Researcher: The target is poly [ADP-ribose] polymerase 4-like, from Sauria: MLLDLDVHHLIDVSLAKNGIQSLGPKGKEKLLRLIATLLVLQAIYFKQLEGLIFKSLMKLKDSPPSWALNPVKKAIEWANKTNREFPGICQRLQLGKDWDDVTKNLLGI

The starting minibinder is: SEDDDFFLRELIKLLRRLLKESGSSPPFSRRDRRIFLAVMREVIKITKGEGNEEEKEEAEELERELEEWEEEEEAD

Modelled complex:
């Protein structure tokens, strides 16, 4: 939080504090991958890099530039699929309202 | 393979793009650069732990690029 982003530590503390121990090591690692992906997407979205236009954190407006089409679309597709494995996790971990709010808070934007 | 393995490679490609964009004119603020570096380091840590050998090599390469970029910023 100070000058170090440590998502692994944050998630460990939140899981313990909220009594969500059933996630298991694979579940925790997949959640960490999800948060990392969403942080990258939020950074791209916040800076509007290369003319990419987001409707929301996990949704592009139609027809993004071709160089970005595969990697950003694949990241969004994976994040949407993976997020369904963790219903309500933002609220259950008391991280924020939704992933847009959570990632903005983590990035200090 | 699984979507997770393929996605880590694509995520690393996005991070390399972001690193290059952070040096464009006008440059990102010092605060914004620290945020991007923190995100990139977090993804590198996860990839080194969970990625296949190809992804781990890409993460190591990204880490070296990141360290060089930080050294150039501090040398000024």
């Amino acid at each position: 939080m100070l000058l170090d982003l440590d998502v692994h530590h944050l998630i460990d503390v939140s899981l313990a504090k909220n009594g969500i121990q059933s996630l298991g090591p694979k579940g925790k690692e997949k959640l960490l991958r999800l948060i990392a992906t969403l942080l990258v997407l939020q950074a791209i979205y916040f800076k509007q890099l290369e003319g990419l236009i987001f409707k929301s954190l996990m949704k592009l407006k139609d027809s993004p530039p071709s160089w970005a089409l595969n990697p950003v679309k694949k990241a969004i597709e994976w994040a949407n699929k993976t997020n369904r494995e963790f219903p309500g996790i933002c609220q259950r971990l008391q991280l924020g309202k939704d992933w847009d709010d959570v990632t903005k808070n983590l990035l200090g934007i | 393979s699984e979507d997770d393995d393929f996605f880590l490679r694509e995520l690393i490609k996005l991070l390399r793009r972001l690193l290059k964009e952070s040096g464009s004119s006008p440059p990102f603020s010092r605060r914004d650069r620290r945020i991007f570096l923190a995100v990139m380091r977090e993804v590198i840590k996860i990839t080194k732990g969970e990625g296949n050998e190809e992804e781990k090599e890409e993460a190591e390469e990204l880490e070296r690029e990141l360290e060089e970029w930080e050294e150039e910023e501090e040398a000024d």

Modeller: Every structure and outcome here comes from prediction, with no affinity measured.

Researcher: What does Asp3Glu+Phe28Ser+Glu50Val do to the binder? Asp3 has no steady partner, loop residue Phe28 rests on target Lys47, and Glu50 lies against target Glu29.

Modeller: The calculation strongly favors it, making it the running best. Glu3 forms a salt bridge with target Lys81, Ser28 loses contact, and Val50 packs on target Glu29 and Arg33. Relieving repulsion between the glutamates probably helps, though no mutation is isolated.

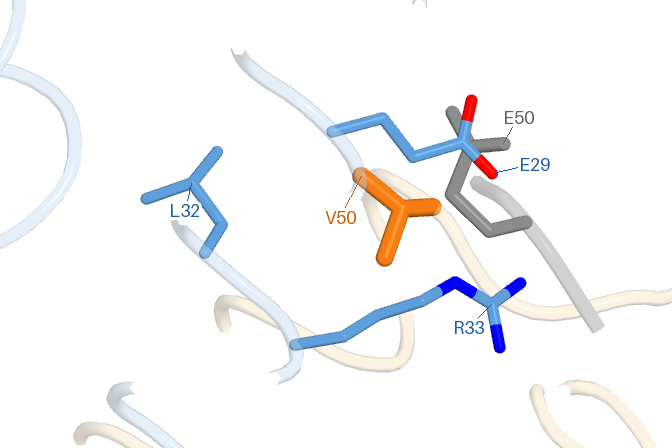
Glu50Val is shown near target Glu29, Leu32 and Arg33, with the old side chain gray, the new one orange and target residues blue. These views use one predicted model apiece and draw its polar contacts as dashes; the description keeps to bonds found in a majority of the models.

Researcher: What about Leu14Val? This first-helix leucine touches target Val40, Ile44, Trp67, Ala68 and Pro71.

Modeller: The calculation is indifferent, so the running best stays. Valine keeps those partners except Ala68, suggesting that a smaller hydrophobic group suffices.

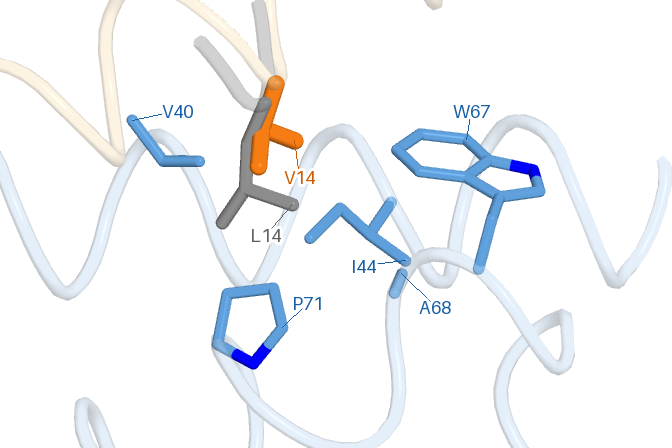
Leu14Val is shown with target Val40, Ile44, Trp67, Ala68 and Pro71.

Researcher: And Gly49Lys, where the second-helix glycine has no lasting target contact?

Modeller: It is neither favored nor disfavored, and is not kept. Lysine reaches target His8, apparently adding little.

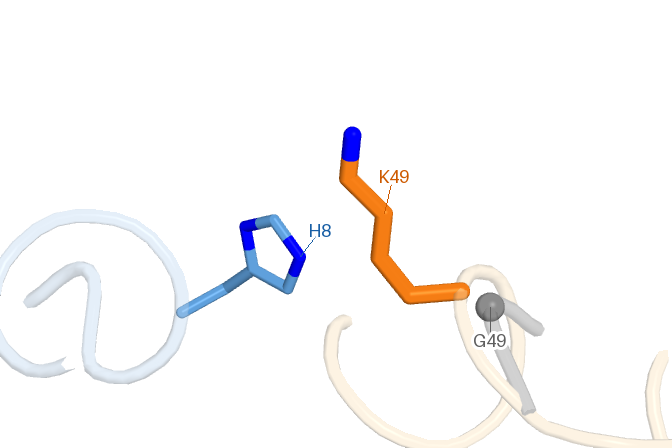
Gly49Lys is shown beside target His8.

Researcher: How does Asp5Glu+Leu14Asn+Arg34Leu fare? Asp5 grazes target Arg33, Leu14 occupies the patch around target Ile44, and Arg34 meets target Leu3.

Modeller: It is strongly disfavored, and no reliable binding arrangement is predicted. Polar asparagine in a hydrophobic patch is a plausible cause, but the other mutations could contribute.

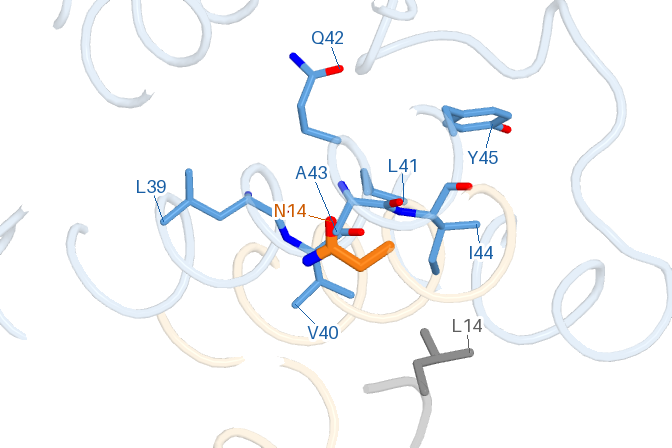
Leu14Asn is overlaid on the earlier design's pose, near target Val40, Ala43 and Ile44.

Researcher: What happens with Glu42Lys? This second-helix glutamate touches target Leu5, Val7 and Leu39, hydrogen-bonds to Val7's backbone, and sits near target Asp6.

Modeller: The calculation favors it, and it becomes the running best. Lys42 hydrogen-bonds to the backbone of target Leu2, Leu3 and Leu5, while packing on Leu3, Val7, Leu39 and Leu106. The gain likely comes from removing repulsion with Asp6 and offering an amine to backbone carbonyls.

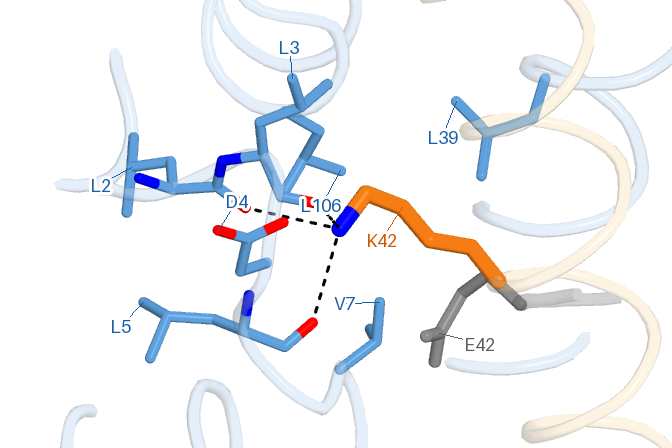
Glu42Lys is shown among target Leu2, Leu3, Leu5, Val7, Leu39 and Leu106.

Researcher: With Lys42 carried forward, what about Arg34Tyr+Val39Gly+Ile46Val? On the target, Arg34 touches Leu3; Val39 touches Leu39, Ala43 and Leu107; and Ile46 touches Val7, Leu32, Ile35 and Ala36.

Modeller: This design is disfavored. Tyr34 retains target Leu3, but Gly39 only brushes target Leu107 and Val46 loses target Ile35. Thinner hydrophobic packing may be responsible, and glycine can also destabilize a helix.

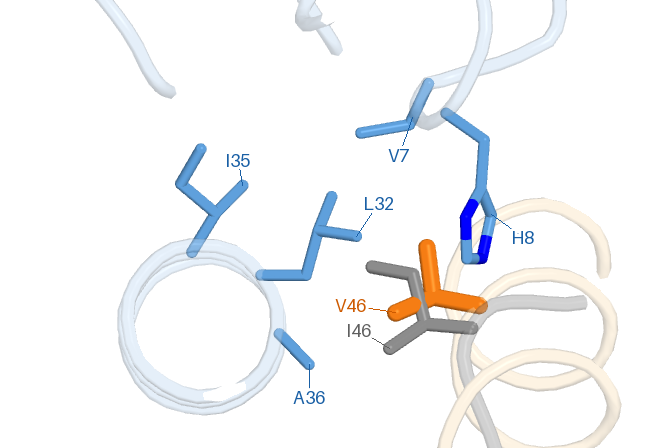
Ile46Val is shown with target Val7, His8, Leu32, Ile35 and Ala36.

Researcher: And Leu11Ser+Val43Trp+Val50Lys? Leu11 covers target Ala36, Thr37 and Val40, Val43 meets target Ala36, Leu39 and Val40, and Val50 lies on target Glu29.

Modeller: The calculation heavily disfavors it and cannot place the binder with confidence. Tryptophan may be too bulky for valine's space against the target helix, though the combination prevents firm blame.

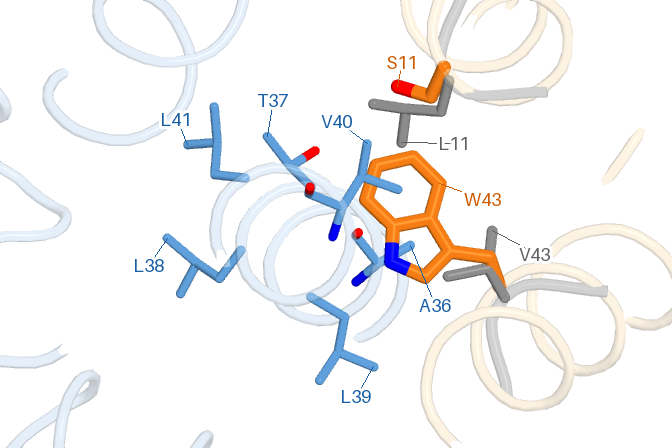
Val43Trp and Leu11Ser are overlaid on the earlier design's pose, near target Ala36, Thr37, Leu39 and Val40.

Researcher: What about Val43Ala alone, at that same site on target Ala36, Leu39 and Val40?

Modeller: It is disfavored too. Alanine makes only faint contact with target Val40, so it probably underfills a space that suits valine.

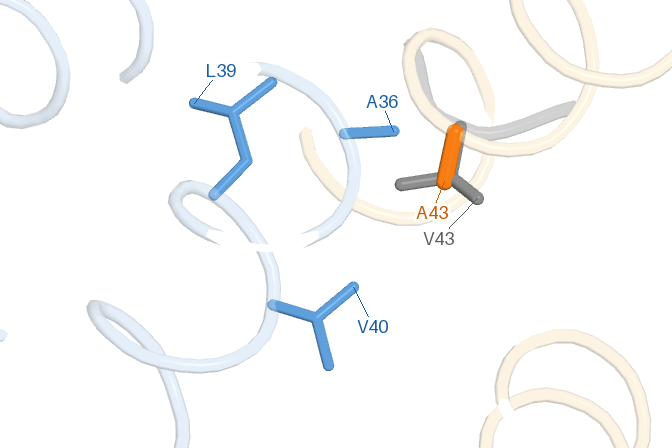
Val43Ala is shown facing target Ala36, Leu39 and Val40.

Researcher: How about Leu11Gly+Val39Ile+Met40Val? Leu11 lies over target Ala36, Thr37 and Val40, Val39 meets target Leu39, Ala43 and Leu107, and Met40 has no steady partner.

Modeller: It comes out level, leaving the running best unchanged. Gly11 hardly reaches target Val40, Ile39 adds target Gln42, and binder Val40 stays out of contact. The contacts don't explain why losing the leucine costs so little.

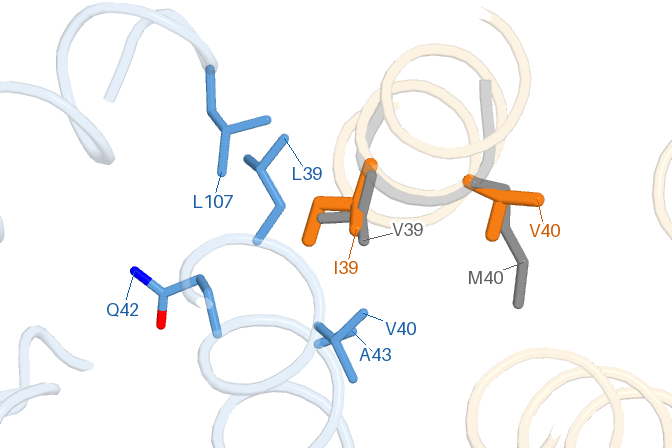
Val39Ile and Met40Val are shown near target Leu39, Val40, Gln42, Ala43 and Leu107.

Researcher: What does Lys42Tyr do, replacing the lysine bonded to the backbone of target Leu2, Leu3 and Leu5?

Modeller: The calculation strongly disfavors it. Tyrosine packs on target Val7, His8, Ile11, Ile35, Ala36 and Leu39, but the hydrogen bonds vanish. Aromatic packing seems a poor substitute for them.

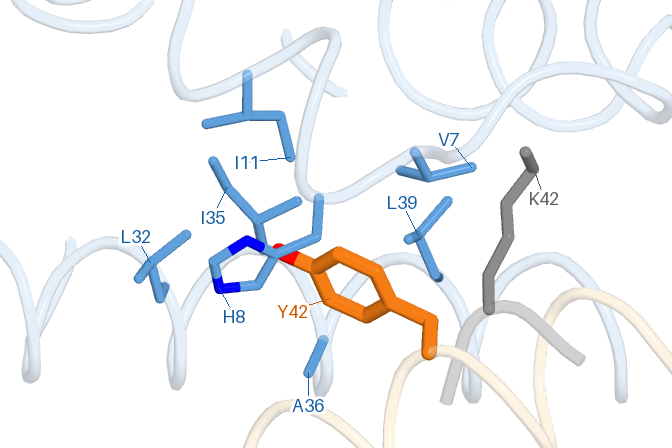
Lys42Tyr is shown among target Val7, His8, Ile11, Ile35, Ala36 and Leu39.

Researcher: And Val39Ile by itself, where valine touches target Leu39, Ala43 and Leu107?

Modeller: The prediction is essentially unchanged, so valine stays. Isoleucine keeps those partners and adds target Gln42, with no evident benefit. It is therefore unlikely to have offset Leu11Gly earlier.

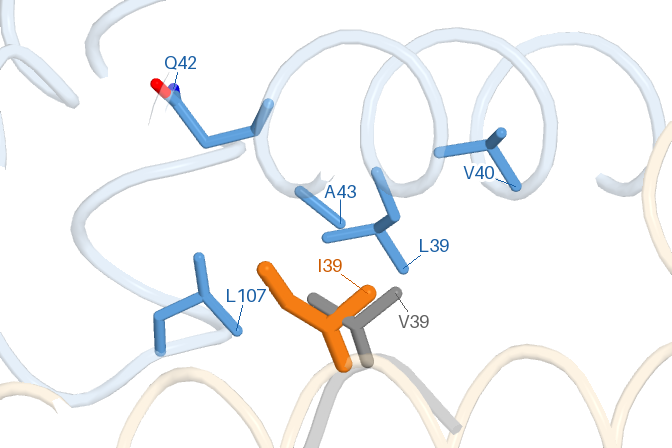
Val39Ile is shown with target Leu39, Gln42, Ala43 and Leu107.

Researcher: What about Asp4Ala+Asp32Glu+Ile46Val? Asp4 hydrogen-bonds with target Trp78 and Arg33, Asp32 touches target Phe46 near target Glu50, and Ile46 sits among target Val7, Leu32, Ile35 and Ala36.

Modeller: The combination is disfavored, and the binder shifts. Ala4 touches target Trp78 without hydrogen bonding, Glu32 disengages, and Val46 trades target Leu32 and Ile35 for Leu39. Lost hydrogen bonds and altered packing could both matter.

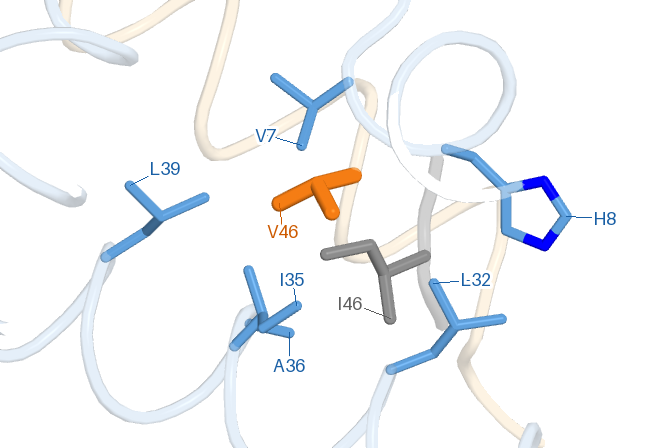
Ile46Val is shown near target Val7, Leu32, Ile35, Ala36 and Leu39.

Researcher: And Phe7Ile+Glu21Arg+Ile35Arg? Phe7 rests on target Thr37, Lys74 and Ala75, Glu21 skims target Lys47 and Trp67, and Ile35 meets target Ile109.

Modeller: The calculation shows no preference, and the running best stands. The binder moves, with Ile7 exchanging target Thr37 for Trp78. Arg21 has no steady partner, and Arg35 retains target Ile109. An aromatic ring appears optional at position 7.

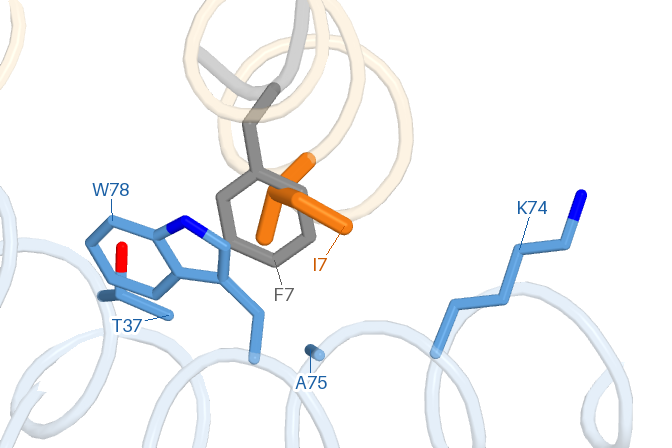
Phe7Ile is shown with target Thr37, Lys74, Ala75 and Trp78.

Researcher: How does Phe7Trp+Leu18Pro+Ile46Gln compare? Phe7 touches target Thr37, Lys74 and Ala75, Leu18 touches target Ala43 and Trp67, and Ile46 fills the patch by target Leu32 and Ile35.

Modeller: It is strongly disfavored. In a shifted pose, Trp7 meets target Lys74 and Trp78, Pro18 loses contact, and Gln46 leaves target Leu32 and Ile35. Proline may disrupt the first helix, and polar glutamine probably suits that patch poorly.

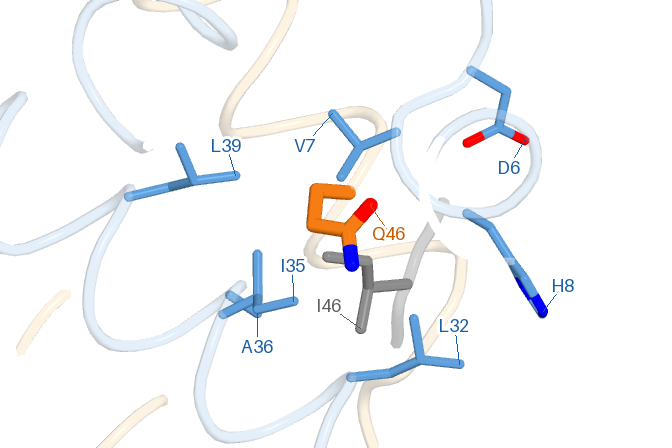
Ile46Gln is shown near target Val7, Leu32, Ile35, Ala36 and Leu39.

Researcher: What about Phe7Tyr+Leu15Phe+Lys45Pro? Phe7 sits by target Thr37, Lys74 and Ala75, Leu15 touches target Val40, and Lys45 touches target Asp6, with a backbone hydrogen bond to target His8.

Modeller: The calculation disfavors it. The binder repositions, Tyr7 swaps target Thr37 for Trp78, Phe15 moves to target Ala43, and Pro45 loses its partners. Proline within the second helix is a suspect, although its effect isn't isolated.

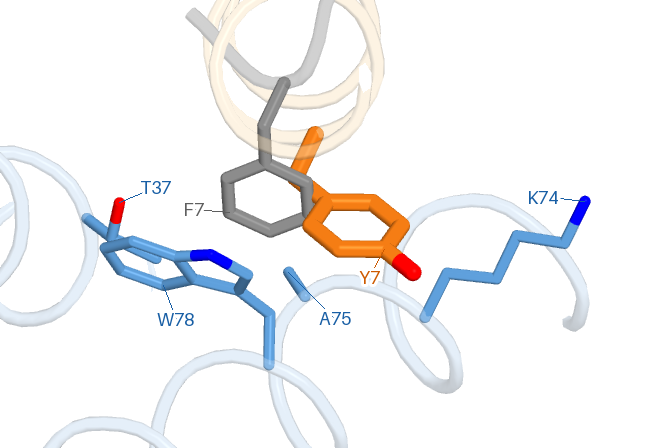
Phe7Tyr is shown with target Thr37, Lys74, Ala75 and Trp78.

Researcher: And Asp4Glu+Leu18Ile+Ile35Thr? Asp4 bonds with target Arg33 and Trp78, Leu18 meets target Ala43 and Trp67, and Ile35 touches target Ile109.

Modeller: This design is disfavored, again with a displaced binder. Glu4 forms a salt bridge with target Lys30 but loses aspartate's hydrogen bonds. Ile18 moves to target Ile44 and Lys47, and Thr35 to target Phe46. The new contacts apparently fail to compensate for the old.

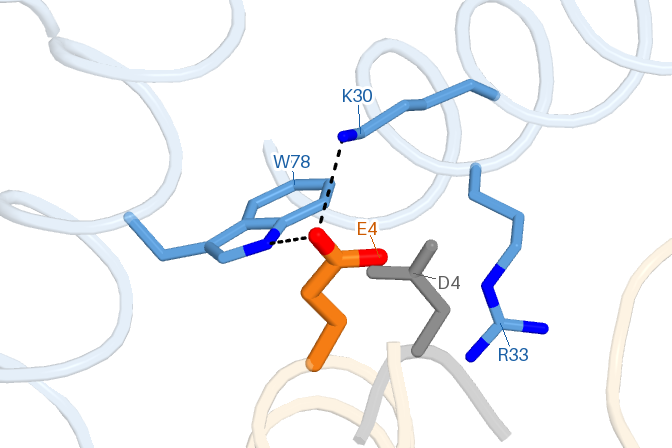
Asp4Glu is shown near target Lys30, Arg33 and Trp78.

Researcher: Which design is best overall?

Modeller: The one carrying Asp3Glu+Phe28Ser+Glu42Lys+Glu50Val, which the calculation strongly favors over the start, with a confidently predicted interface: SEEDDFFLRELIKLLRRLLKESGSSPPSSRRDRRIFLAVMRKVIKITKGVGNEEEKEEAEELERELEEWEEEEEAD

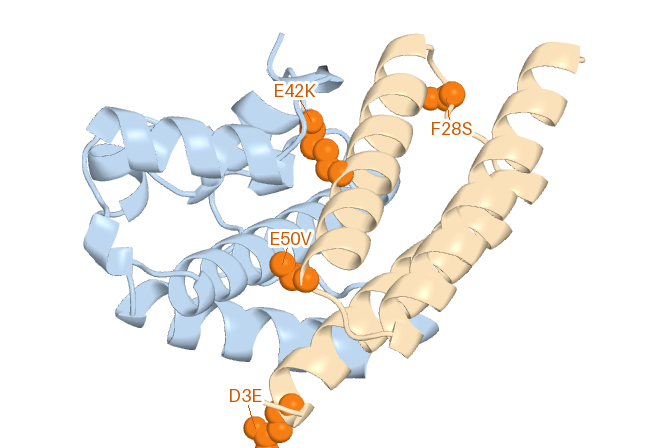
The final complex shows the target in pale blue, the binder in pale orange and the mutated side chains as orange spheres.

Researcher: What does this target want from a binder?

Modeller: The predictions favor two helices presenting hydrophobic side chains around target Ala36, Leu39 and Val40. The clearest preferences are Lys42, hydrogen-bonding to the backbone near the target's N-terminus, and Val43, filling space that alanine cannot. Binder position 14 accepts leucine or valine, and position 39 valine or isoleucine, while positions 7 and 11 show some tolerance.

Combined mutations give weaker support for keeping Ile46 against target Leu32 and Ile35, Asp4 beside target Trp78, and an uncharged residue at position 50. The predictions argue against acids facing target Asp6 or Glu29 and tyrosine at 42. More tentatively, they discourage tryptophan at 43, polar residues at 14 or 46, and prolines within either helix.